Side-chain substitutions in an antibody Fv directed at a GrxA family glutaredoxin

The target, a GrxA family glutaredoxin from Pseudomonadota, has the sequence: MKITIYGKDSCSYCKRAVELAKQLKSQGHGDYEYIDIVEAGIDAAALGELVGKQVRTVPQIFVEGEPIGGYTELAIFASIQ

The starting Fv has the sequence: VH: QVQLQESGPGLVKPSETLSLTCTVSGFTSPFDAVHWVRQAPGKGLEWLGVISYGGYKFYNTPFTSRLTISVDTSKNQFSLKLSSVTAADTAVYYCARLSYSDPSHWGQGTLVTVSS VL: EIVLTQSPDFQSVTPKEKVTITCRASQSLDDSLHWYQQKPDQSPKLLIKHADNLQSGIPSRFSGSGSGTDFTLTINSLEAEDAATYYCQQQGPLPLTFGQGTKLEIK

Predicted starting complex, target first:
Amino acid sequence: MKITIYGKDSCSYCKRAVELAKQLKSQGHGDYEYIDIVEAGIDAAALGELVGKQVRTVPQIFVEGEPIGGYTELAIFASIQ
Amino acid sequence: QVQLQESGPGLVKPSETLSLTCTVSGFTSPFDAVHWVRQAPGKGLEWLGVISYGGYKFYNTPFTSRLTISVDTSKNQFSLKLSSVTAADTAVYYCARLSYSDPSHWGQGTLVTVSS
Amino acid sequence: EIVLTQSPDFQSVTPKEKVTITCRASQSLDDSLHWYQQKPDQSPKLLIKHADNLQSGIPSRFSGSGSGTDFTLTINSLEAEDAATYYCQQQGPLPLTFGQGTKLEIK
């Protein structure tokens, strides 16, 4: 299982999403990557293309390449893992 | 767009199981989720739990022994069952999509009265 | 569990006056707090998400501010149709939680 988190350093819930992904990795549930959208030059339009709809918030989180939403959706997903 | 509608019996006898259905439209991902919220007459809002379209779920702690939330993806239906009900479970029950980015979609609510 | 405490519980207000409602969280939410309006026999209606993001179709007299543990909903010039109960909701950790509500009435 691979979790991809698009976010930025000023985003507290981006950091919280990374901490949750680290917990999942330490429990043997998979791996994660974090992509800083500022460093990567990903603006809102480009992020919307990756998600498949217009987005205005970070984090934007993918599991196995599928967009799942933000922090709340990751927390729901993680509650069973 | 996203729509949710609750349905079920308005009257349930004490000690029996309260059973509700939420029919949804506009859910496009297995990670879309239905949140269940209730409101006793004249009281505030109480979050009960959540289930994703893919079946991932979380129950609020007071309800873990009595609450079952499920999904039937072939019917776009989410279900709530609350066992061993008492008068304290009388409330308007809502299903809602309370996503991180867009917590704006609520069903109309359905009143369930627990009475002999 | 994050406890949200609203103030005041109830307020009777003259039209055109400014109204301020506060929500205090037991833990930092950063900006993950929402405001809803609920009229009798209706579902809650989202006014503001993530502390200060006014929703489409909501009058500009509504605004939100705050971060961390202290949040404010402001109605700059109250109208009669604003008589309702207002709730804050935190969108941080599960379980999601609501404030106890603030009922506004019009004098």
């Amino acid at each position: 299982m691979k979790i991809t988190i698009y976010g930025k350093d000023s985003c507290s819930y981006c950091k919280r999403a990374v901490e949750l992904a680290k917990q999942l990795k330490s429990q043997g549930h998979g791996d994660y990557e974090y992509i800083d959208i500022v460093e990567a030059g990903i603006d809102a339009a480009a992020l919307g293309e990756l998600v498949g709809k217009q987005v205005r918030t970070v984090p934007q989180i993918f599991v196995e390449g599928e967009p799942i939403g933000g922090y709340t959706e990751l927390a729901i997903f993680a509650s069973i893992q | 767009q996203v729509q949710l509608q609750e349905s079920g019996p308005g009257l349930v006898k004490p000690s029996e199981t309260l059973s509700l259905t939420c029919t949804v439209s506009g859910f496009t991902s297995p990670f879309d989720a239905v949140h269940w919220v209730r409101q006793a007459p004249g009281k505030g809002l109480e979050w009960l739990g959540v289930i994703s379209y893919g079946g991932y779920k979380f129950y609020n702690t007071p309800f873990t022994s009595r609450l079952t939330i499920s999904v039937d993806t072939s019917k776009n239906q989410f279900s709530l069952k609350l066992s061993s009900v008492t008068a304290a479970d009388t409330a308007v029950y809502y299903c809602a999509r309370l996503s991180y980015s867009d917590p704006s979609h609520w069903g109309q609510g359905t009143l369930v009265t627990v009475s002999s | 569990e994050i406890v949200l405490t609203q103030s005041p519980d109830f307020q009777s207000v003259t039209p055109k006056e400014k109204v301020t409602i506060t929500c205090r969280a037991s833990q930092s939410l950063d900006d993950s707090l929402h405001w809803y309006q609920q009229k009798p026999d209706q579902s809650p209606k989202l006014l503001i998400k993530h502390a200060d993001n006014l929703q489409s179709g909501i009058p500009s007299r509504f605004s939100g501010s705050g971060s961390g543990t202290d949040f404010t909903l402001t109605i700059n010039s109250l109208e009669a149709e604003d008589a309702a109960t207002y709730y804050c909701q935190q969108q941080g950790p599960l379980p999601l939680t609501f404030g106890q509500g603030t009922k506004l009435e019009i004098k």

Binder residues are labelled HC (heavy chain) or LC (light chain) and numbered sequentially along each chain; unlabelled residues belong to the target. All structures and effects on binding described here are predicted by computation, and none has been measured at the bench.

The site has a hydrophobic side, where helical Ala75, Ile76 and Phe77 and strand residue Ile68 meet HC Phe31, HC Val50, HC Tyr56 and LC Leu94. HC Tyr100 lies against Tyr13, Pro59, Gly70 and Tyr71, while the first light-chain loop faces the helix bearing Ser12, Tyr13 and Arg16. Each mutant is built on and compared with the baseline, the best design up to that point.

HC Tyr56Asn is predicted to improve binding. The tyrosine in CDR-H2 rests on Ile76 and Phe77, and asparagine keeps both contacts while adding a hydrogen bond to the Phe77 backbone. A short amide probably suits this spot because it can engage the main chain without leaving the hydrophobic side chains. The substitution enters the baseline.

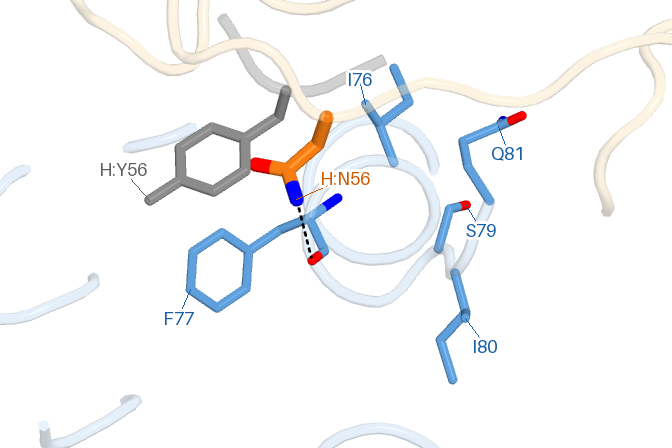
HC Tyr56Asn beside Ile76, Phe77 and Ser79, with the old side chain in gray, the new one in orange and target residues in blue. Throughout, dashed lines are the polar contacts of just the one model drawn; the text follows the consensus of the predictions, so the two can differ.

HC Lys57Leu/LC Ser32Asn gives a predicted gain. HC Lys57 only grazes Ser79 and Gln81, whereas leucine settles against Ile80. In CDR-L1, asparagine makes less contact with Tyr13 than serine does. The new nonpolar contact is a plausible source of the gain, but the two effects cannot be separated. Both substitutions are carried forward.

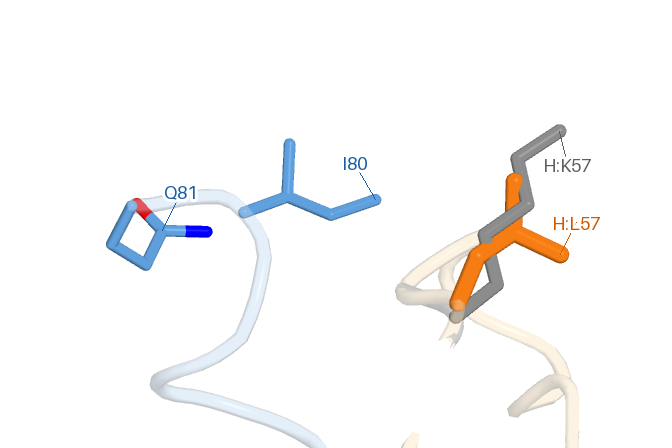
HC Lys57Leu with Ile80 and Gln81.

LC Pro93Trp is expected to be a far weaker binder. The CDR-L3 proline lies against Tyr13, and with tryptophan in its place the complex cannot be modelled reliably. The indole may be too large for this space, or the loop may depend on the rigidity of proline, which is retained.

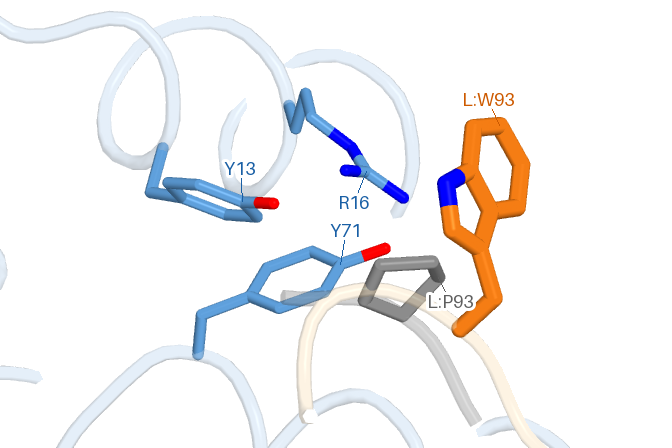
LC Pro93Trp with Tyr13, Arg16 and Tyr71.

HC Leu57Arg/LC Asp30Leu is predicted to diminish binding sharply. Arginine contacts Gln81 instead of Ile80. Leucine in CDR-L1 touches Ser12 and Arg16 but cannot reproduce the aspartate's hydrogen bonds to the side chain and backbone of Ser12, although LC Asp31 picks up a bond to that serine. CDR-H3 also loses a hydrogen bond to Thr57 and packing against Val58. Neither substitution can be blamed alone, and neither is kept.

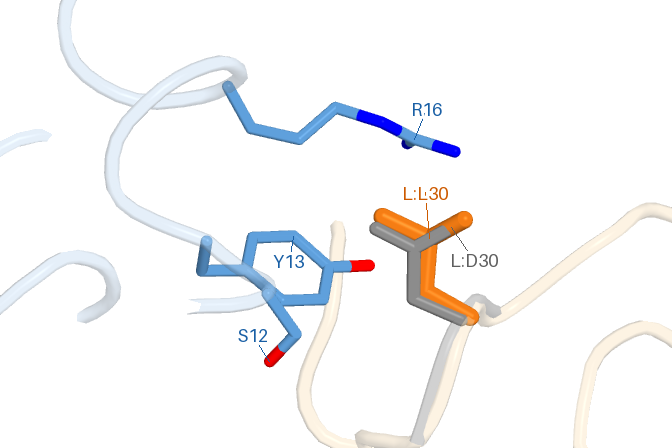
LC Asp30Leu near Ser12, Tyr13 and Arg16, with the old binder superposed on the new pose.

For LC Gly92Tyr/Leu94Asp, the result is a large predicted loss. In the baseline, the glycine just brushes Tyr13 and Tyr71, and the leucine covers Ala75 and Ile76. The mutant has no dependable placement on the target. Crowding by the new ring and a charge facing a nonpolar surface are both possible causes, and the pair is set aside.

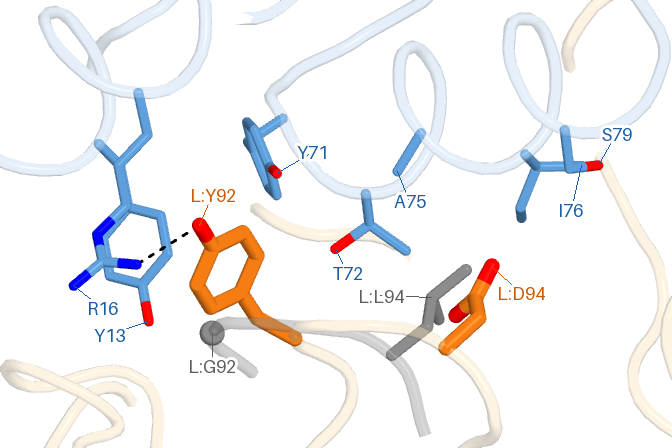
LC Gly92Tyr/Leu94Asp with Tyr13, Tyr71, Ala75 and Ile76.

HC Tyr100Phe leaves predicted binding about the same. Removing the hydroxyl costs a hydrogen bond to the Val58 backbone, but the ring still sits among Val58, Pro59, Gly70 and Tyr71, and the main-chain bond to Glu73 survives. Ring and backbone therefore seem to matter more than the hydroxyl at this CDR-H3 position. The baseline keeps tyrosine.

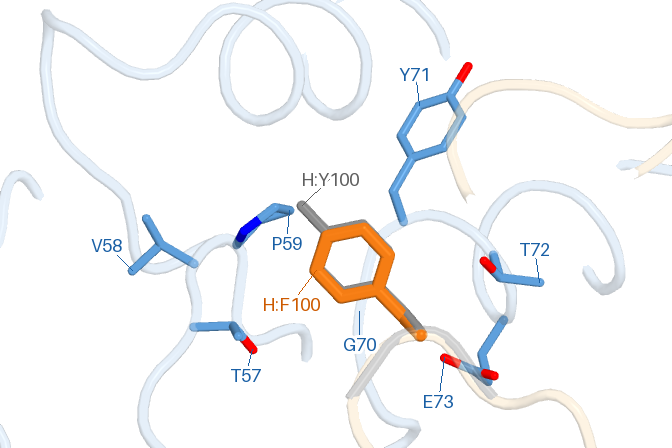
HC Tyr100Phe with Val58, Pro59, Gly70, Tyr71 and Glu73.

HC Phe31Lys is predicted to impair binding. The CDR-H1 phenylalanine spans Val63, Ile68 and Phe77, while lysine reaches only Ile68 and Phe77. Its methylene groups can supply some nonpolar contact, but a flexible, charged chain is probably a poorer cover for this patch than a flat ring. New hydrogen bonds elsewhere do not make up the difference, and phenylalanine stays.

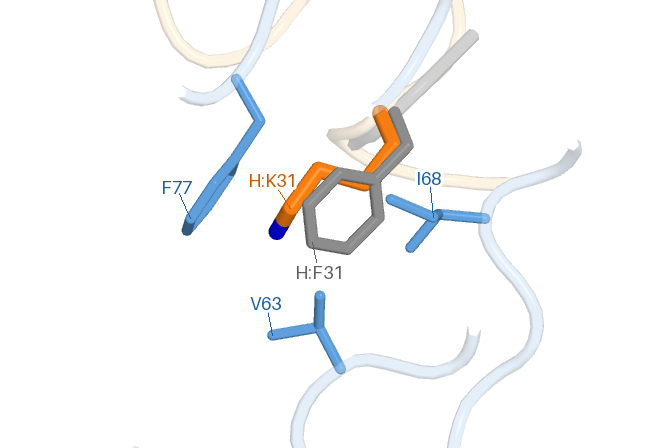
HC Phe31Lys with Val63, Ile68 and Phe77.

A large predicted loss follows LC Leu94Trp. Leucine fits against Ala75 and Ile76, whereas the tryptophan mutant yields no trustworthy model of the complex. Since both side chains are hydrophobic and nothing else is changed, size or shape is the likely constraint on this face of the helix. Leucine is retained.

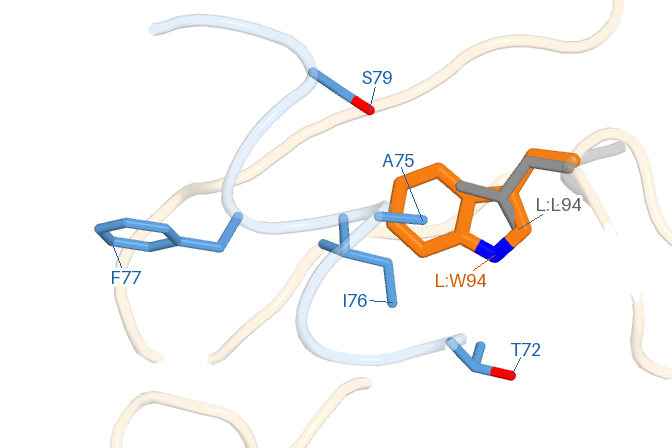
LC Leu94Trp near Ala75 and Ile76, with the mutant superposed on the earlier design's pose.

LC Asp30Phe/Leu94Gln is expected to be a much weaker binder. It removes the carboxylate that bonds to Ser12 and replaces the leucine on Ala75 and Ile76 with a polar amide. No bound arrangement is predicted with confidence, so there are no new contacts to show which change matters more. The baseline is unaltered.

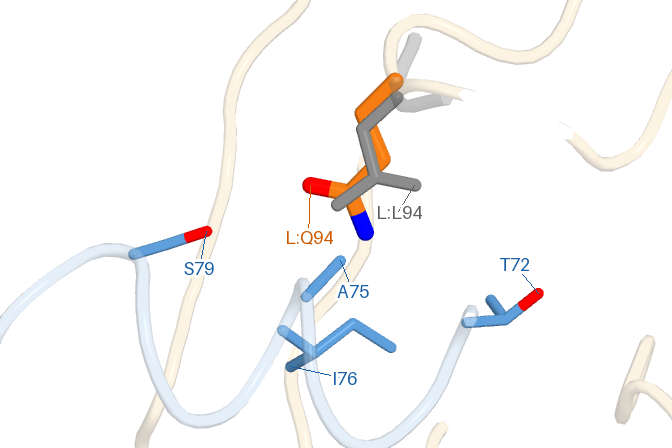
LC Leu94Gln near Thr72, Ala75 and Ile76, with the mutant superposed on the earlier design's pose.

LC Asn32Trp is predicted to impair binding severely. Asparagine hardly reaches Tyr13, while tryptophan lies against Tyr13, Pro59 and Tyr71. At the same time, however, HC Tyr100 loses its packing against Val58, Pro59 and Tyr71. The indole appears to compete with CDR-H3 for the same surface, so that added contact at one position comes at a neighbour's expense. Asparagine remains.

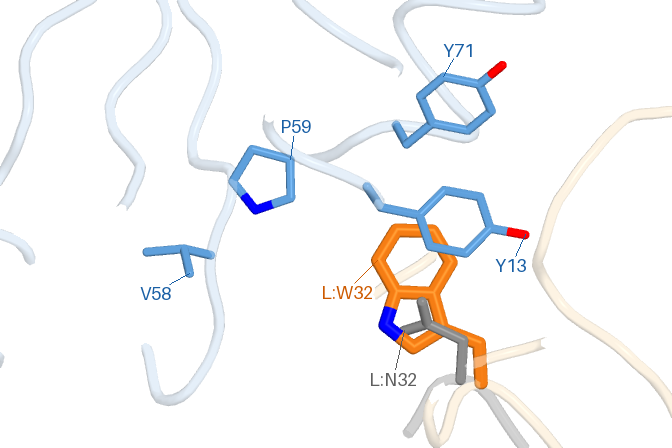
LC Asn32Trp with Tyr13, Val58, Pro59 and Tyr71.

HC Ser29Lys/Phe31Val brings a large predicted loss. The serine's hydrogen bond to Glu66 disappears, and lysine, forming no salt bridge in its place, merely skims Pro67. Valine keeps Ile68 but falls short of Val63 and Phe77. Reduced cover of this patch would agree with the HC Phe31Lys result, although the share of each substitution is unknown. Both are discarded.

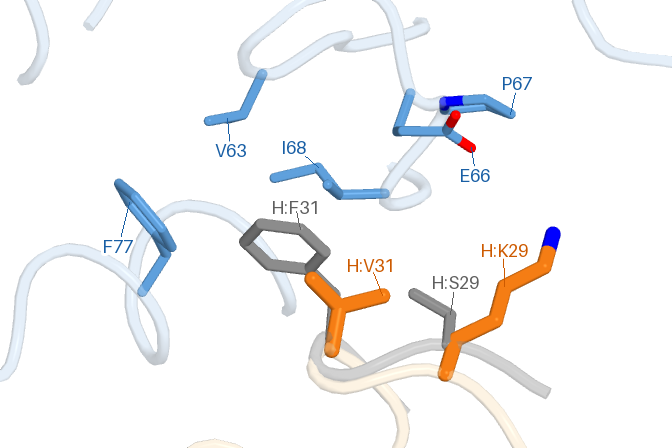
HC Ser29Lys/Phe31Val with Val63, Glu66, Pro67, Ile68 and Phe77.

HC Ser101Asn is predicted to boost binding. The CDR-H3 serine hydrogen-bonds to Thr57, and the longer asparagine bonds to Gln60 instead. Neighbouring HC Tyr100 takes up a bond to Thr57 while giving up packing against Val58 and Tyr71. The loop thus engages both polar residues, which may explain the gain. This mutant becomes the baseline.

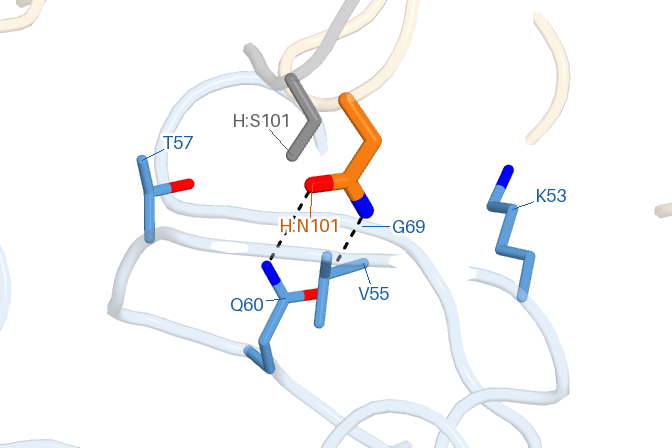
HC Ser101Asn with Thr57, Gln60 and Gly69.

With LC Gly92Leu, the Fv is expected to be a far weaker binder. Glycine sits at the edge of contact with Tyr13, Tyr71 and Thr72, and leucine presses against them. HC Tyr100 returns to Val58 and Tyr71 and loses its hold on Thr57, while LC Asp30 loses a bond to the Tyr13 backbone. A bulky side chain here may displace its neighbours or disturb a loop shape that needs glycine, consistent with the earlier mutant carrying LC Tyr92. Glycine is kept.

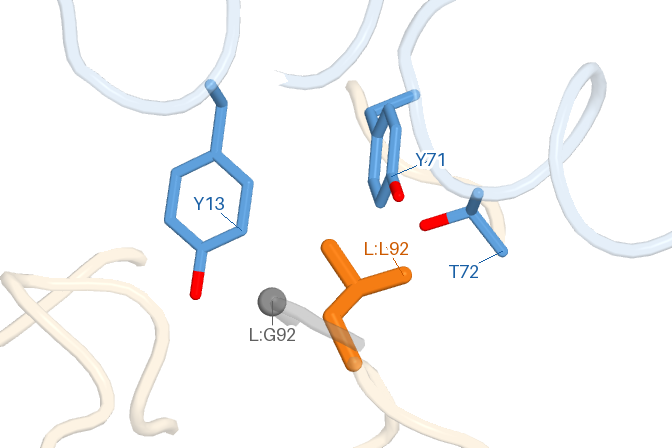
LC Gly92Leu with Tyr13, Tyr71 and Thr72.

LC Asp30Tyr makes little difference to predicted binding. The aspartate's hydrogen bonds to Ser12 and the Tyr13 backbone give way to ring contacts with Ser10 and Cys11, which may compensate. Aspartate stays in the baseline, but it seems replaceable, so its removal alone is an unlikely explanation for the predicted losses of the double mutants containing LC Leu30 or LC Phe30.

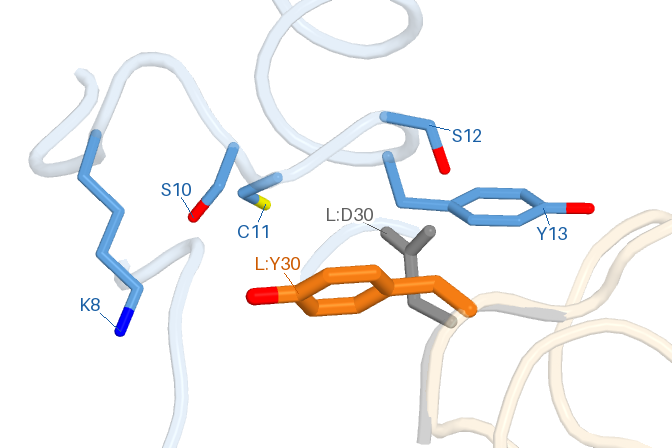
LC Asp30Tyr with Ser10, Cys11, Ser12 and Tyr13.

HC Phe31Tyr is expected to bind about as well as the baseline. Tyrosine preserves the contacts with Val63, Ile68 and Phe77 and also touches Glu66, to which HC Ser29 gains a hydrogen bond. Set beside lysine and valine, this suggests that the aromatic ring is the useful feature and the hydroxyl is merely tolerated. Phenylalanine is retained.

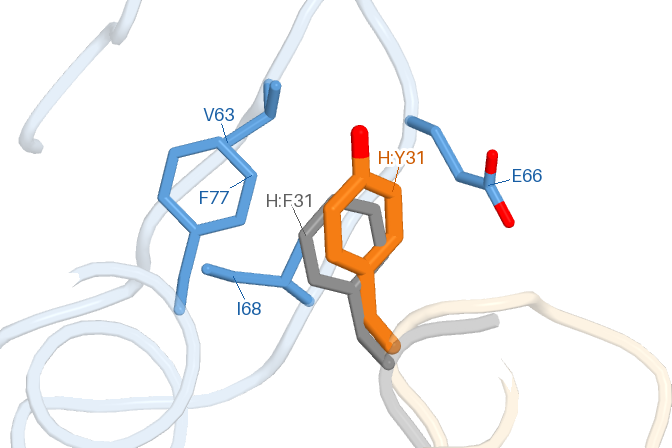
HC Phe31Tyr with Val63, Glu66, Ile68 and Phe77.

Predicted binding is essentially unchanged by HC Leu57Ala. In the current baseline the leucine rests on Gln81, at the target's C terminus, and alanine makes only glancing contact with Ser79 and Gln81. Leucine's packing therefore seems to contribute little here, which cautions against crediting it with the earlier gain of HC Lys57Leu/LC Ser32Asn. Alanine is not adopted.

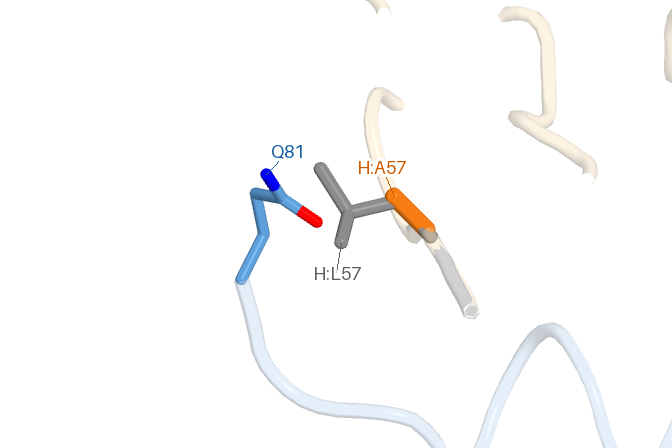
HC Leu57Ala with Gln81.

The best design overall combines HC Tyr56Asn/Lys57Leu/Ser101Asn with LC Ser32Asn. It is expected to be a far stronger binder than the starting Fv, and its interface is modelled with confidence.

Its sequence is: VH: QVQLQESGPGLVKPSETLSLTCTVSGFTSPFDAVHWVRQAPGKGLEWLGVISYGGNLFYNTPFTSRLTISVDTSKNQFSLKLSSVTAADTAVYYCARLSYNDPSHWGQGTLVTVSS VL: EIVLTQSPDFQSVTPKEKVTITCRASQSLDDNLHWYQQKPDQSPKLLIKHADNLQSGIPSRFSGSGSGTDFTLTINSLEAEDAATYYCQQQGPLPLTFGQGTKLEIK

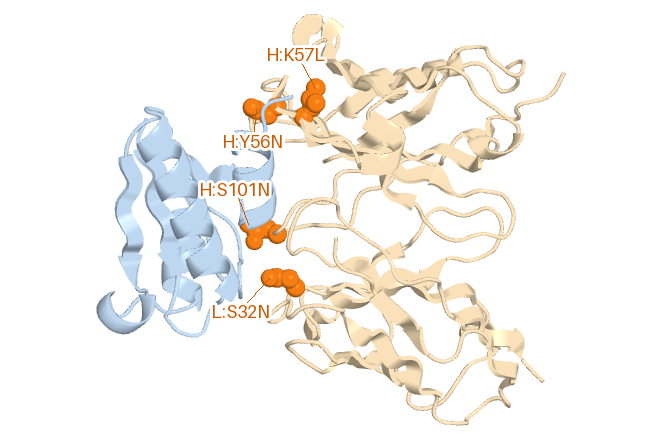
The whole final complex, with the target in pale blue, the binder in pale orange and side chains that differ from the start as orange spheres.

On the hydrophobic side of this target, the predictions favor an aromatic ring at HC 31 over Val63, Ile68 and Phe77, and a moderately sized aliphatic residue, leucine, at LC 94 against Ala75 and Ile76. They favor short amides where a polar partner is within reach: HC Asn56 for the backbone of Phe77 and Ser79, and HC Asn101 for Gln60. HC 100 accepts tyrosine or phenylalanine, although that comparison precedes the tyrosine's bond to Thr57. HC Val50 on Ile76, LC His50 on Thr57, LC Asn53 on Arg56 and LC Gln91 on Thr72 also belong to the interface, but their preferences are untested.

HC 57 and LC 30 allow some variation, whereas the region around Tyr13 and Tyr71 is best served in these models by compact residues: LC Gly92, LC Pro93 and a small polar side chain at LC 32. The predictions argue against added bulk at those compact positions or at LC 94, and against exchanging the ring at HC 31 for lysine. A larger side chain that touches more of this target can still diminish predicted binding, apparently by unseating the contacts around it.